Researcher: The target is a DUF2249 domain-containing protein from Pseudoxanthomonas, with this sequence: MAHLLDLRHLPPPEPMQRILDALEVLPVRAVLVALTPFRPVPLLPMLEAQGWAWRLRDLPEGGCRIAIWRRPRSRAGSIAAPAAGAATARA

The starting minibinder is: SPEEDRRLIAEFERLVEELEPEVEETVERVLRRAEGRESEAEAAKEARGLRNLFRIIRRALAEMRRGNVSEQIVDFFRAAYAEMKRRLREAA

Backbone model:
Amino acid sequence: MAHLLDLRHLPPPEPMQRILDALEVLPVRAVLVALTPFRPVPLLPMLEAQGWAWRLRDLPEGGCRIAIWRRPRSRAGSIAAPAAGAATARA
Amino acid sequence: SPEEDRRLIAEFERLVEELEPEVEETVERVLRRAEGRESEAEAAKEARGLRNLFRIIRRALAEMRRGNVSEQIVDFFRAAYAEMKRRLREAA
């Protein structure tokens, strides 16, 4: 299940704040998809530190699309990444 | 240029250093003002937002310190810093 937020009309830092708020209540198997006015570069290290996986791409009409989901715990089990947002981020 | 980048990073470092105690004092005041009241949940959300915004500002600085000093991240830092100052003033 994917949850879409269109945040392209918001000035910094609102898009990242809205993403963080949405992640606090994101269901375990869901994917958050956000459209932002710019690449959310400062957010990425925070996502990785908190165990989130993510995938970025630029949009043809301007802005950026980020998909965010809970990273499967390799030591705790074998929960695969959701098909909608699977990507391996390097450190 | 690298010299200009270093000067800019030093400026931003000073801004973050000055901002940190102001954020903490404001967070404490916001939480204390609402302690035991109906607005406690709202105050907790405001305090969390202030700390998250400060963390985002610090992460932008960290990225610049790694050598990524683009116009986009500099503009982001300035906008986020301005918004932080606005929120701190409103929460006073």
């Amino acid at each position: 299940m994917a949850h879409l937020l269109d945040l392209r009309h918001l000035p910094p830092p609102e898009p990242m704040q809205r993403i963080l708020d949405a992640l606090e209540v994101l269901p375990v198997r869901a994917v958050l998809v956000a459209l932002t006015p710019f690449r959310p570069v400062p957010l990425l290290p925070m996502l990785e530190a908190q165990g989130w996986a993510w995938r970025l791409r630029d949009l043809p009409e301007g802005g950026c699309r980020i998909a965010i989901w809970r990273r499967p715990r390799s030591r705790a089990g074998s929960i695969a990444a959701p098909a909608a947002g699977a990507a391996t981020a390097r450190a | 240029s690298p010299e200009e980048d270093r000067r800019l990073i030093a400026e931003f470092e000073r801004l973050v250093e000055e901002l940190e105690p102001e954020v903490e004092e404001t967070v404490e005041r916001v939480l204390r003002r609402a302690e035991g009241r109906e607005s406690e949940a709202e105050a907790a959300k405001e305090a969390r937002g202030l700390r998250n915004l400060f963390r985002i500002i610090r992460r932008a600085l960290a990225e610049m310190r790694r050598g990524n000093v683009s116009e986009q991240i500099v503009d982001f830092f300035r906008a986020a810093y301005a918004e932080m100052k606005r929120r701190l003033r409103e929460a006073a």

Modeller: Every structure and binding outcome here comes from computed models of the complex, not from measurement.

Researcher: The first candidate swaps the binder's arginine 55 to glutamine and glutamate 83 to threonine. What is the expected affinity change?

Modeller: A large increase, so this becomes the template, the design that further swaps build on. On helix 2, Gln55 rests against the target's Met46 as the arginine does. On helix 3, Thr83 keeps the contact with target Pro13 while removing a negative charge near target Glu14. Relief of that repulsion is a plausible cause, though neither swap is tested alone.

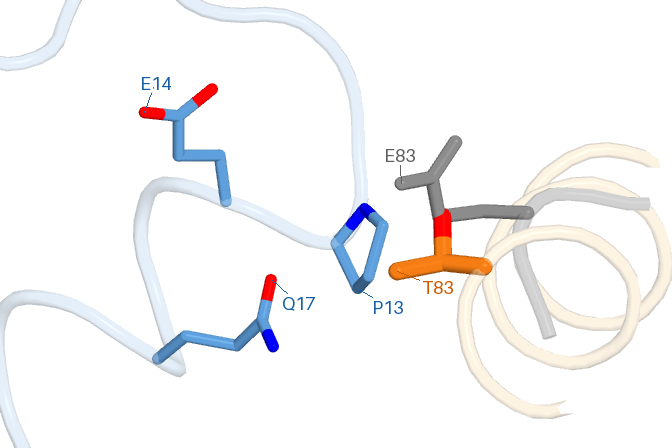
Glutamate 83 to threonine, with the old side chain in gray, the new one in orange, and target Pro13, Glu14 and Gln17 in blue. Dashes in these pictures mark polar contacts in a single prediction; only those that persist from model to model count as bonds in the text.

Researcher: With glutamate 63 to arginine and alanine 79 to isoleucine, is the binder stronger or weaker than the template?

Modeller: Much weaker, by prediction. Position 63 on helix 2 still meets target Val41, and position 79 on helix 3 still meets target Pro12. The binder's Arg87 even gains a salt bridge to target Glu14 and a hydrogen bond to target Gln17, so the contacts don't explain the drop.

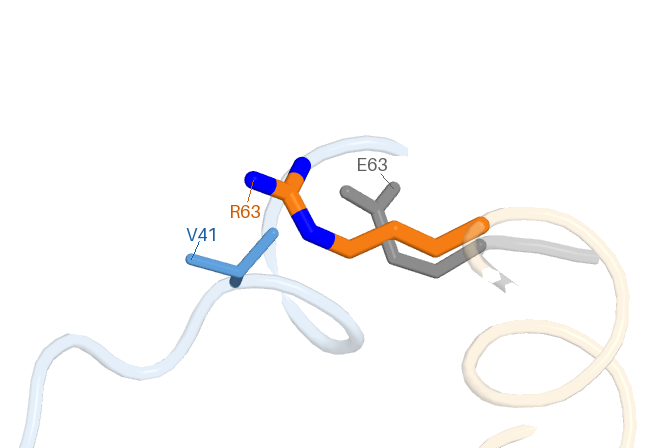
Glutamate 63 to arginine, beside target Val41.

Researcher: Does alanine 80 to histidine outperform the template at binding?

Modeller: No, it is predicted to underperform badly. The binder's Ala80, on helix 3, sits against target Pro13, and with histidine there the complex has no reliable arrangement. The likely reason is that a space suited to a methyl group cannot take a ring.

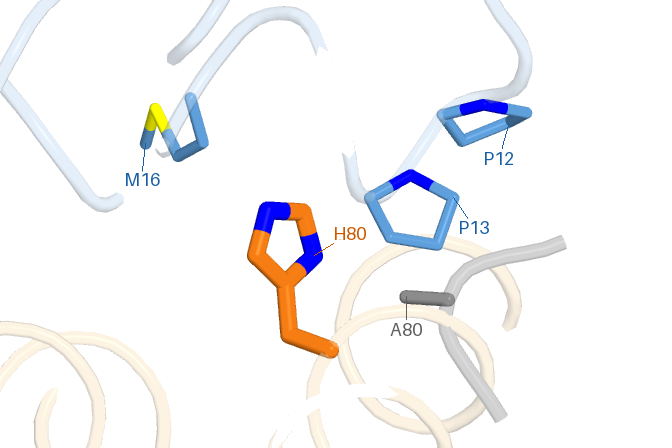
Alanine 80 to histidine, with target Pro12, Pro13 and Met16.

Researcher: What affinity change is expected from isoleucine 73 to valine?

Modeller: A decrease. Ile73, on the binder's helix 3, only grazes target Pro42, and valine, a carbon shorter, makes no consistent contact with the target. That light touch may matter, or isoleucine may better support the binder's own fold.

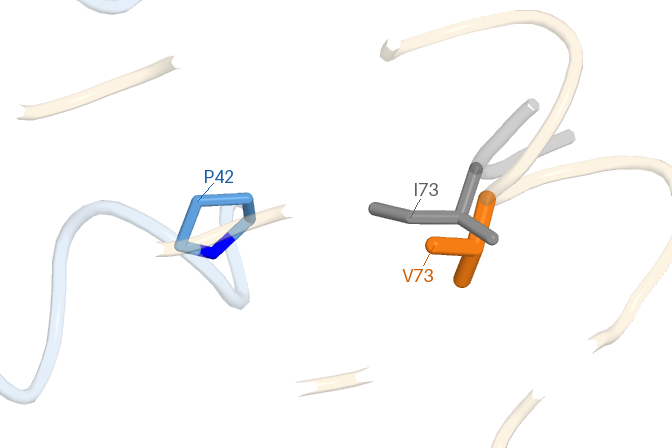
Isoleucine 73 to valine, near target Pro42.

Researcher: Does leucine 53 to glutamine make a stronger or weaker binder?

Modeller: A far weaker one in the models. Leu53, on helix 2, lies against the target's Pro13 and Gln17. Glutamine keeps only Pro13, and the binder's Ile56 also loses its contact with target Leu20. A polar amide here seems to loosen the neighbouring hydrophobic packing too.

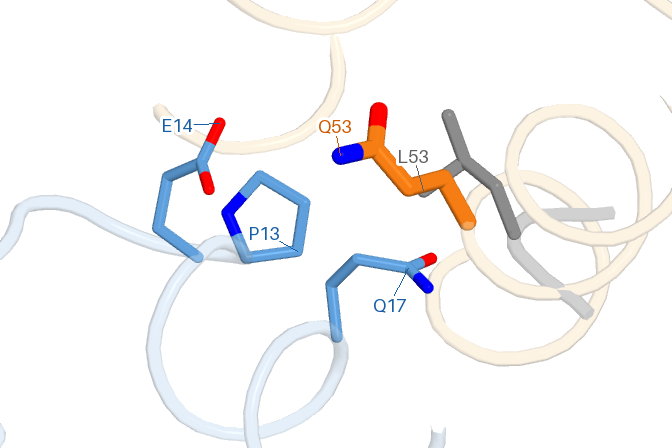
Leucine 53 to glutamine, with target Pro13, Glu14 and Gln17.

Researcher: Does a candidate with glutamine 72 to methionine and alanine 80 to valine beat the template?

Modeller: No, its computed binding falls far short. On helix 3, Gln72 leans on target Phe38, whereas methionine finds no steady partner. Val80 still touches target Pro13, but the binder's Phe76 loses that proline and its Ile56 loses target Leu20. Branched valine may wedge the surfaces apart, although either swap could be responsible.

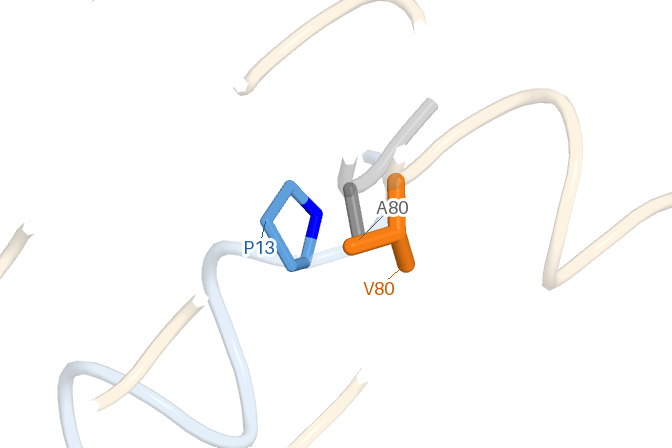
Alanine 80 to valine, beside target Pro13.

Researcher: How is affinity expected to change with asparagine 52 to isoleucine and threonine 83 to arginine?

Modeller: It is expected to fall sharply. In the template, Asn52 on helix 2 contacts target Leu20, and Thr83 on helix 3 contacts target Pro13. The candidate cannot be placed on the target with confidence. Branching at 52 or a long, charged side chain at 83 might fit poorly, but their effects can't be separated.

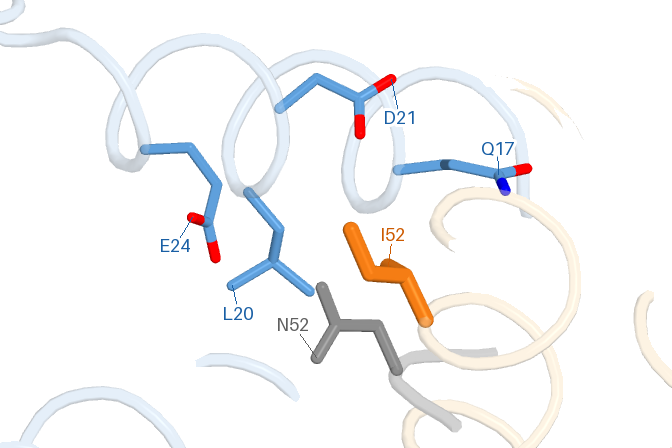
Asparagine 52 to isoleucine, with target Gln17, Leu20, Asp21 and Glu24.

Researcher: Is the phenylalanine 76 to tyrosine candidate stronger or weaker than the template?

Modeller: Much weaker, as modelled. From helix 3, Phe76 nestles among the target's Pro12, Pro13, Met16 and Pro42. Tyrosine loses Pro42, while binder Ile56 parts from target Leu20 and binder Arg59 from target Met46. The only addition is a hydroxyl, so this nonpolar patch probably lacks the room or the hydrogen-bond partner for it.

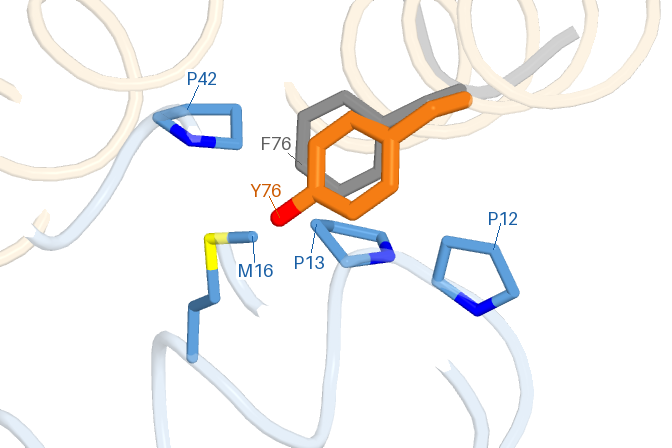
Phenylalanine 76 to tyrosine, with target Pro12, Pro13, Met16 and Pro42.

Researcher: Do glutamine 72 to tyrosine and alanine 80 to phenylalanine together outperform the template?

Modeller: No, predicted binding is far poorer. The template's Gln72 and Ala80 touch target Phe38 and Pro13 respectively, and with both made aromatic, no trustworthy complex emerges. Crowding at 80 would agree with the histidine result, though the tyrosine may contribute.

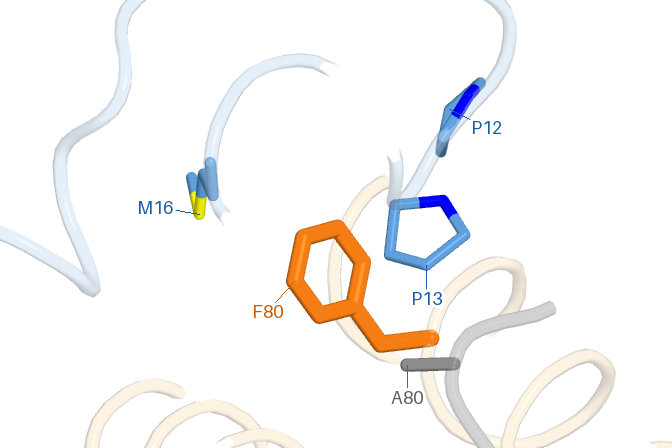
Alanine 80 to phenylalanine, with target Pro12, Pro13 and Met16.

Researcher: What is the expected affinity change for arginine 48 to tyrosine?

Modeller: A large decrease. Arg48, on the binder's helix 2, lies along target Glu24 and forms a salt bridge with it. With tyrosine, the binder's placement becomes uncertain. A neutral ring cannot pair with that carboxylate as a positive charge does, which suggests the bridge helps position the helix.

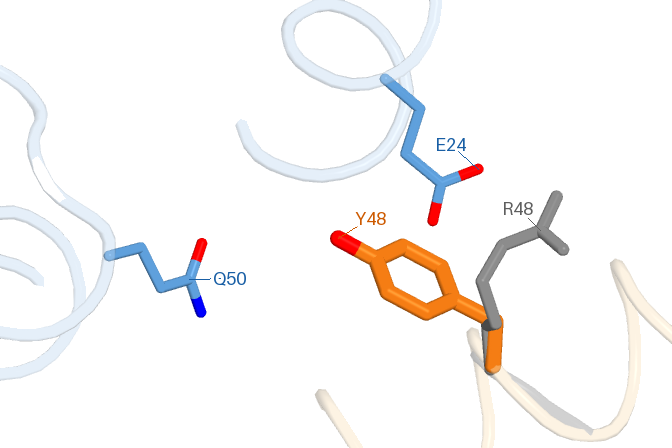
Arginine 48 to tyrosine, overlaid on the template's pose, with target Glu24 and Gln50.

Researcher: Is binding stronger or weaker with isoleucine 56 to asparagine?

Modeller: It is computed to be far weaker. Ile56 reaches from helix 2 into a hydrophobic cluster formed by the target's Met16, Leu20 and Met46. Asparagine yields no dependable bound structure, presumably because its amide would give up water there without gaining good hydrogen bonds in return.

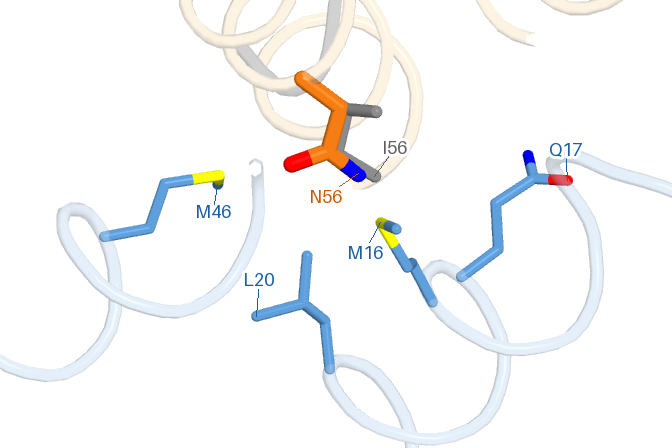
Isoleucine 56 to asparagine, overlaid on the template's pose, with target Met16, Gln17, Leu20 and Met46.

Researcher: Does arginine 48 to lysine, paired with alanine 60 to glycine, outperform the template?

Modeller: No, it underperforms in the predictions. Lys48 keeps the contact and salt bridge with target Glu24, and position 60, also on helix 2, just brushes target Pro42 either way. The contacts leave the loss unexplained. Glycine may destabilize the helix, or lysine may pair less well than arginine.

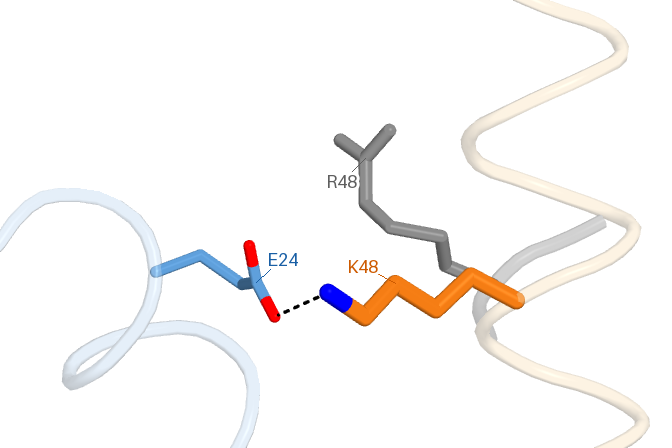
Arginine 48 to lysine, beside target Glu24.

Researcher: What should isoleucine 56 to glutamine do to affinity?

Modeller: The prediction is a steep decrease. Where the binder's isoleucine fits against target Met16, Leu20 and Met46, glutamine leaves the docking in doubt. It is longer than asparagine and also fares badly, which points to polarity rather than reach as the problem.

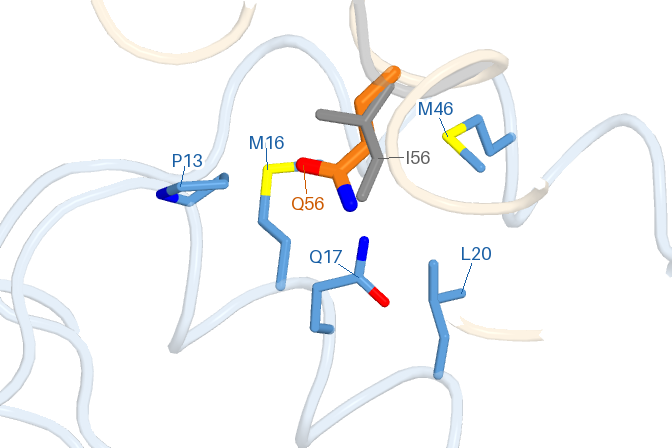
Isoleucine 56 to glutamine, with target Pro13, Met16, Gln17, Leu20 and Met46.

Researcher: Is a candidate with alanine 80 to leucine and arginine 87 to threonine stronger or weaker?

Modeller: Far weaker in modelled binding. On the template's helix 3, Ala80 meets target Pro13 and Arg87 only skims target Gln17. The candidate has no convincing bound position. Threonine's share is unknown, but every candidate with a larger residue at 80 does badly, consistent with a tight space.

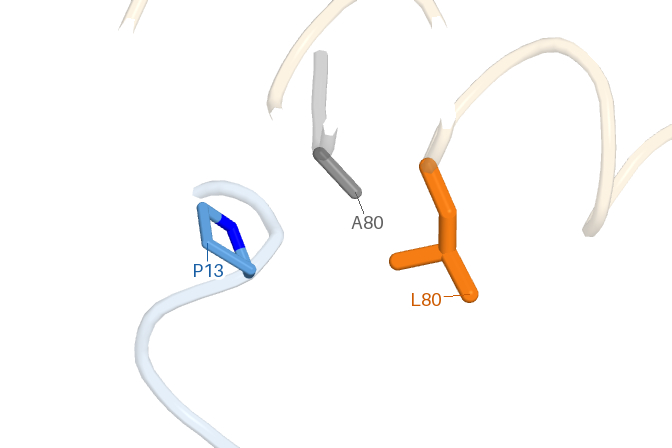
Alanine 80 to leucine, beside target Pro13.

Researcher: Does arginine 59 to asparagine outperform the template at binding?

Modeller: Yes, by a wide predicted margin, and it becomes the new template. Arg59, on helix 2, stretches across the target's Pro42, Pro45 and Met46. Asparagine keeps both prolines and adds a hydrogen bond to the backbone of Pro42. It gives up Met46, which the binder's Asn52 now contacts. The short amide seems well placed to donate to the proline's carbonyl, and may let the helix settle closer.

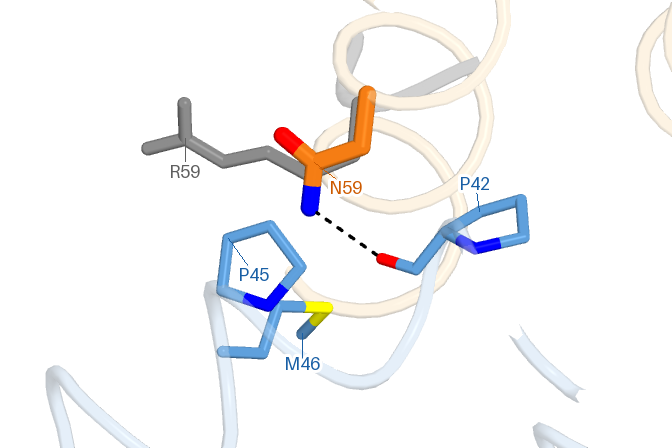
Arginine 59 to asparagine, with target Pro42, Pro45 and Met46.

Researcher: On that template, what affinity change is expected from isoleucine 56 to aspartate?

Modeller: A large decrease. The binder's Ile56 now rests on target Met16 and Leu20, and aspartate gives no credible complex. Burying a charge among those side chains is probably costly, in line with the results for both amides.

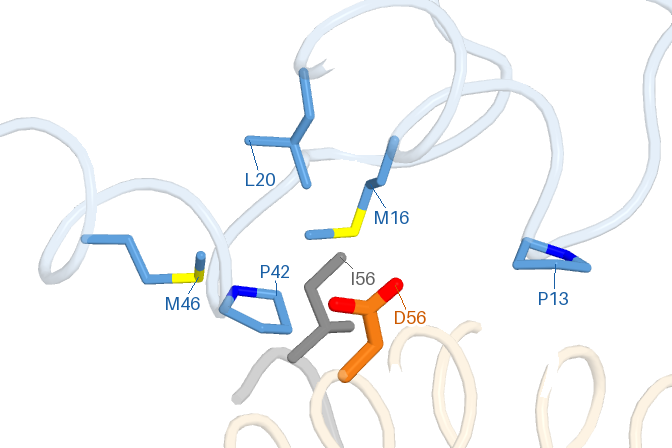
Isoleucine 56 to aspartate, with target Pro13, Met16, Leu20, Pro42 and Met46.

Researcher: Which design comes out best overall?

Modeller: The one carrying arginine 55 to glutamine, arginine 59 to asparagine and glutamate 83 to threonine. It is predicted to bind far better than the start, with a confidently modelled interface. Its sequence is: SPEEDRRLIAEFERLVEELEPEVEETVERVLRRAEGRESEAEAAKEARGLRNLFQIIRNALAEMRRGNVSEQIVDFFRAAYATMKRRLREAA

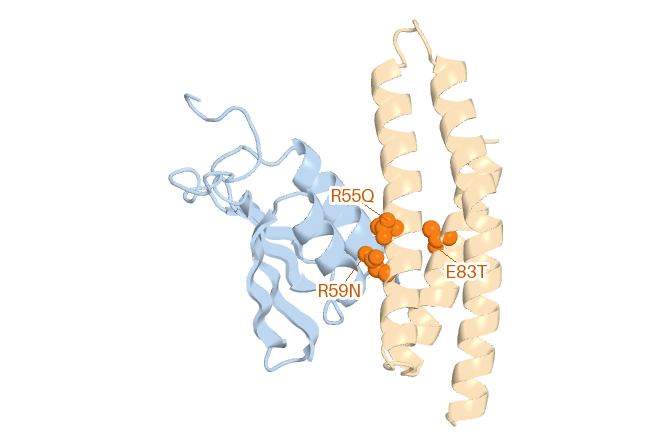
The whole final complex, with the target in pale blue, the binder in pale orange, and side chains that differ from the start as orange spheres.

Researcher: What does this target want from a binder?

Modeller: The predictions favor a closely fitted nonpolar centre. That means binder Leu53 against target Pro13 and Gln17, binder Ile56 against target Met16 and Leu20, and binder Phe76 among target Pro12, Pro13, Met16 and Pro42. Beside them, they favor a small alanine at binder position 80, facing target Pro13.

Around that centre, they favor matched polar groups: binder Asn59 bonding to the backbone of target Pro42, and binder Arg48 pairing with target Glu24. Binder Lys45 also pairs with target Asp21, though no swap tests it. The binder's neutral Gln55 and Thr83 are favored as a pair, and isoleucine is preferred to valine at 73.

On the binder, the predictions argue against polar residues at 53 and 56, a ring hydroxyl at 76, extra bulk at 80 and tyrosine at 48. Less certainly, they also argue against a negative charge at 83, close to the target's Glu14.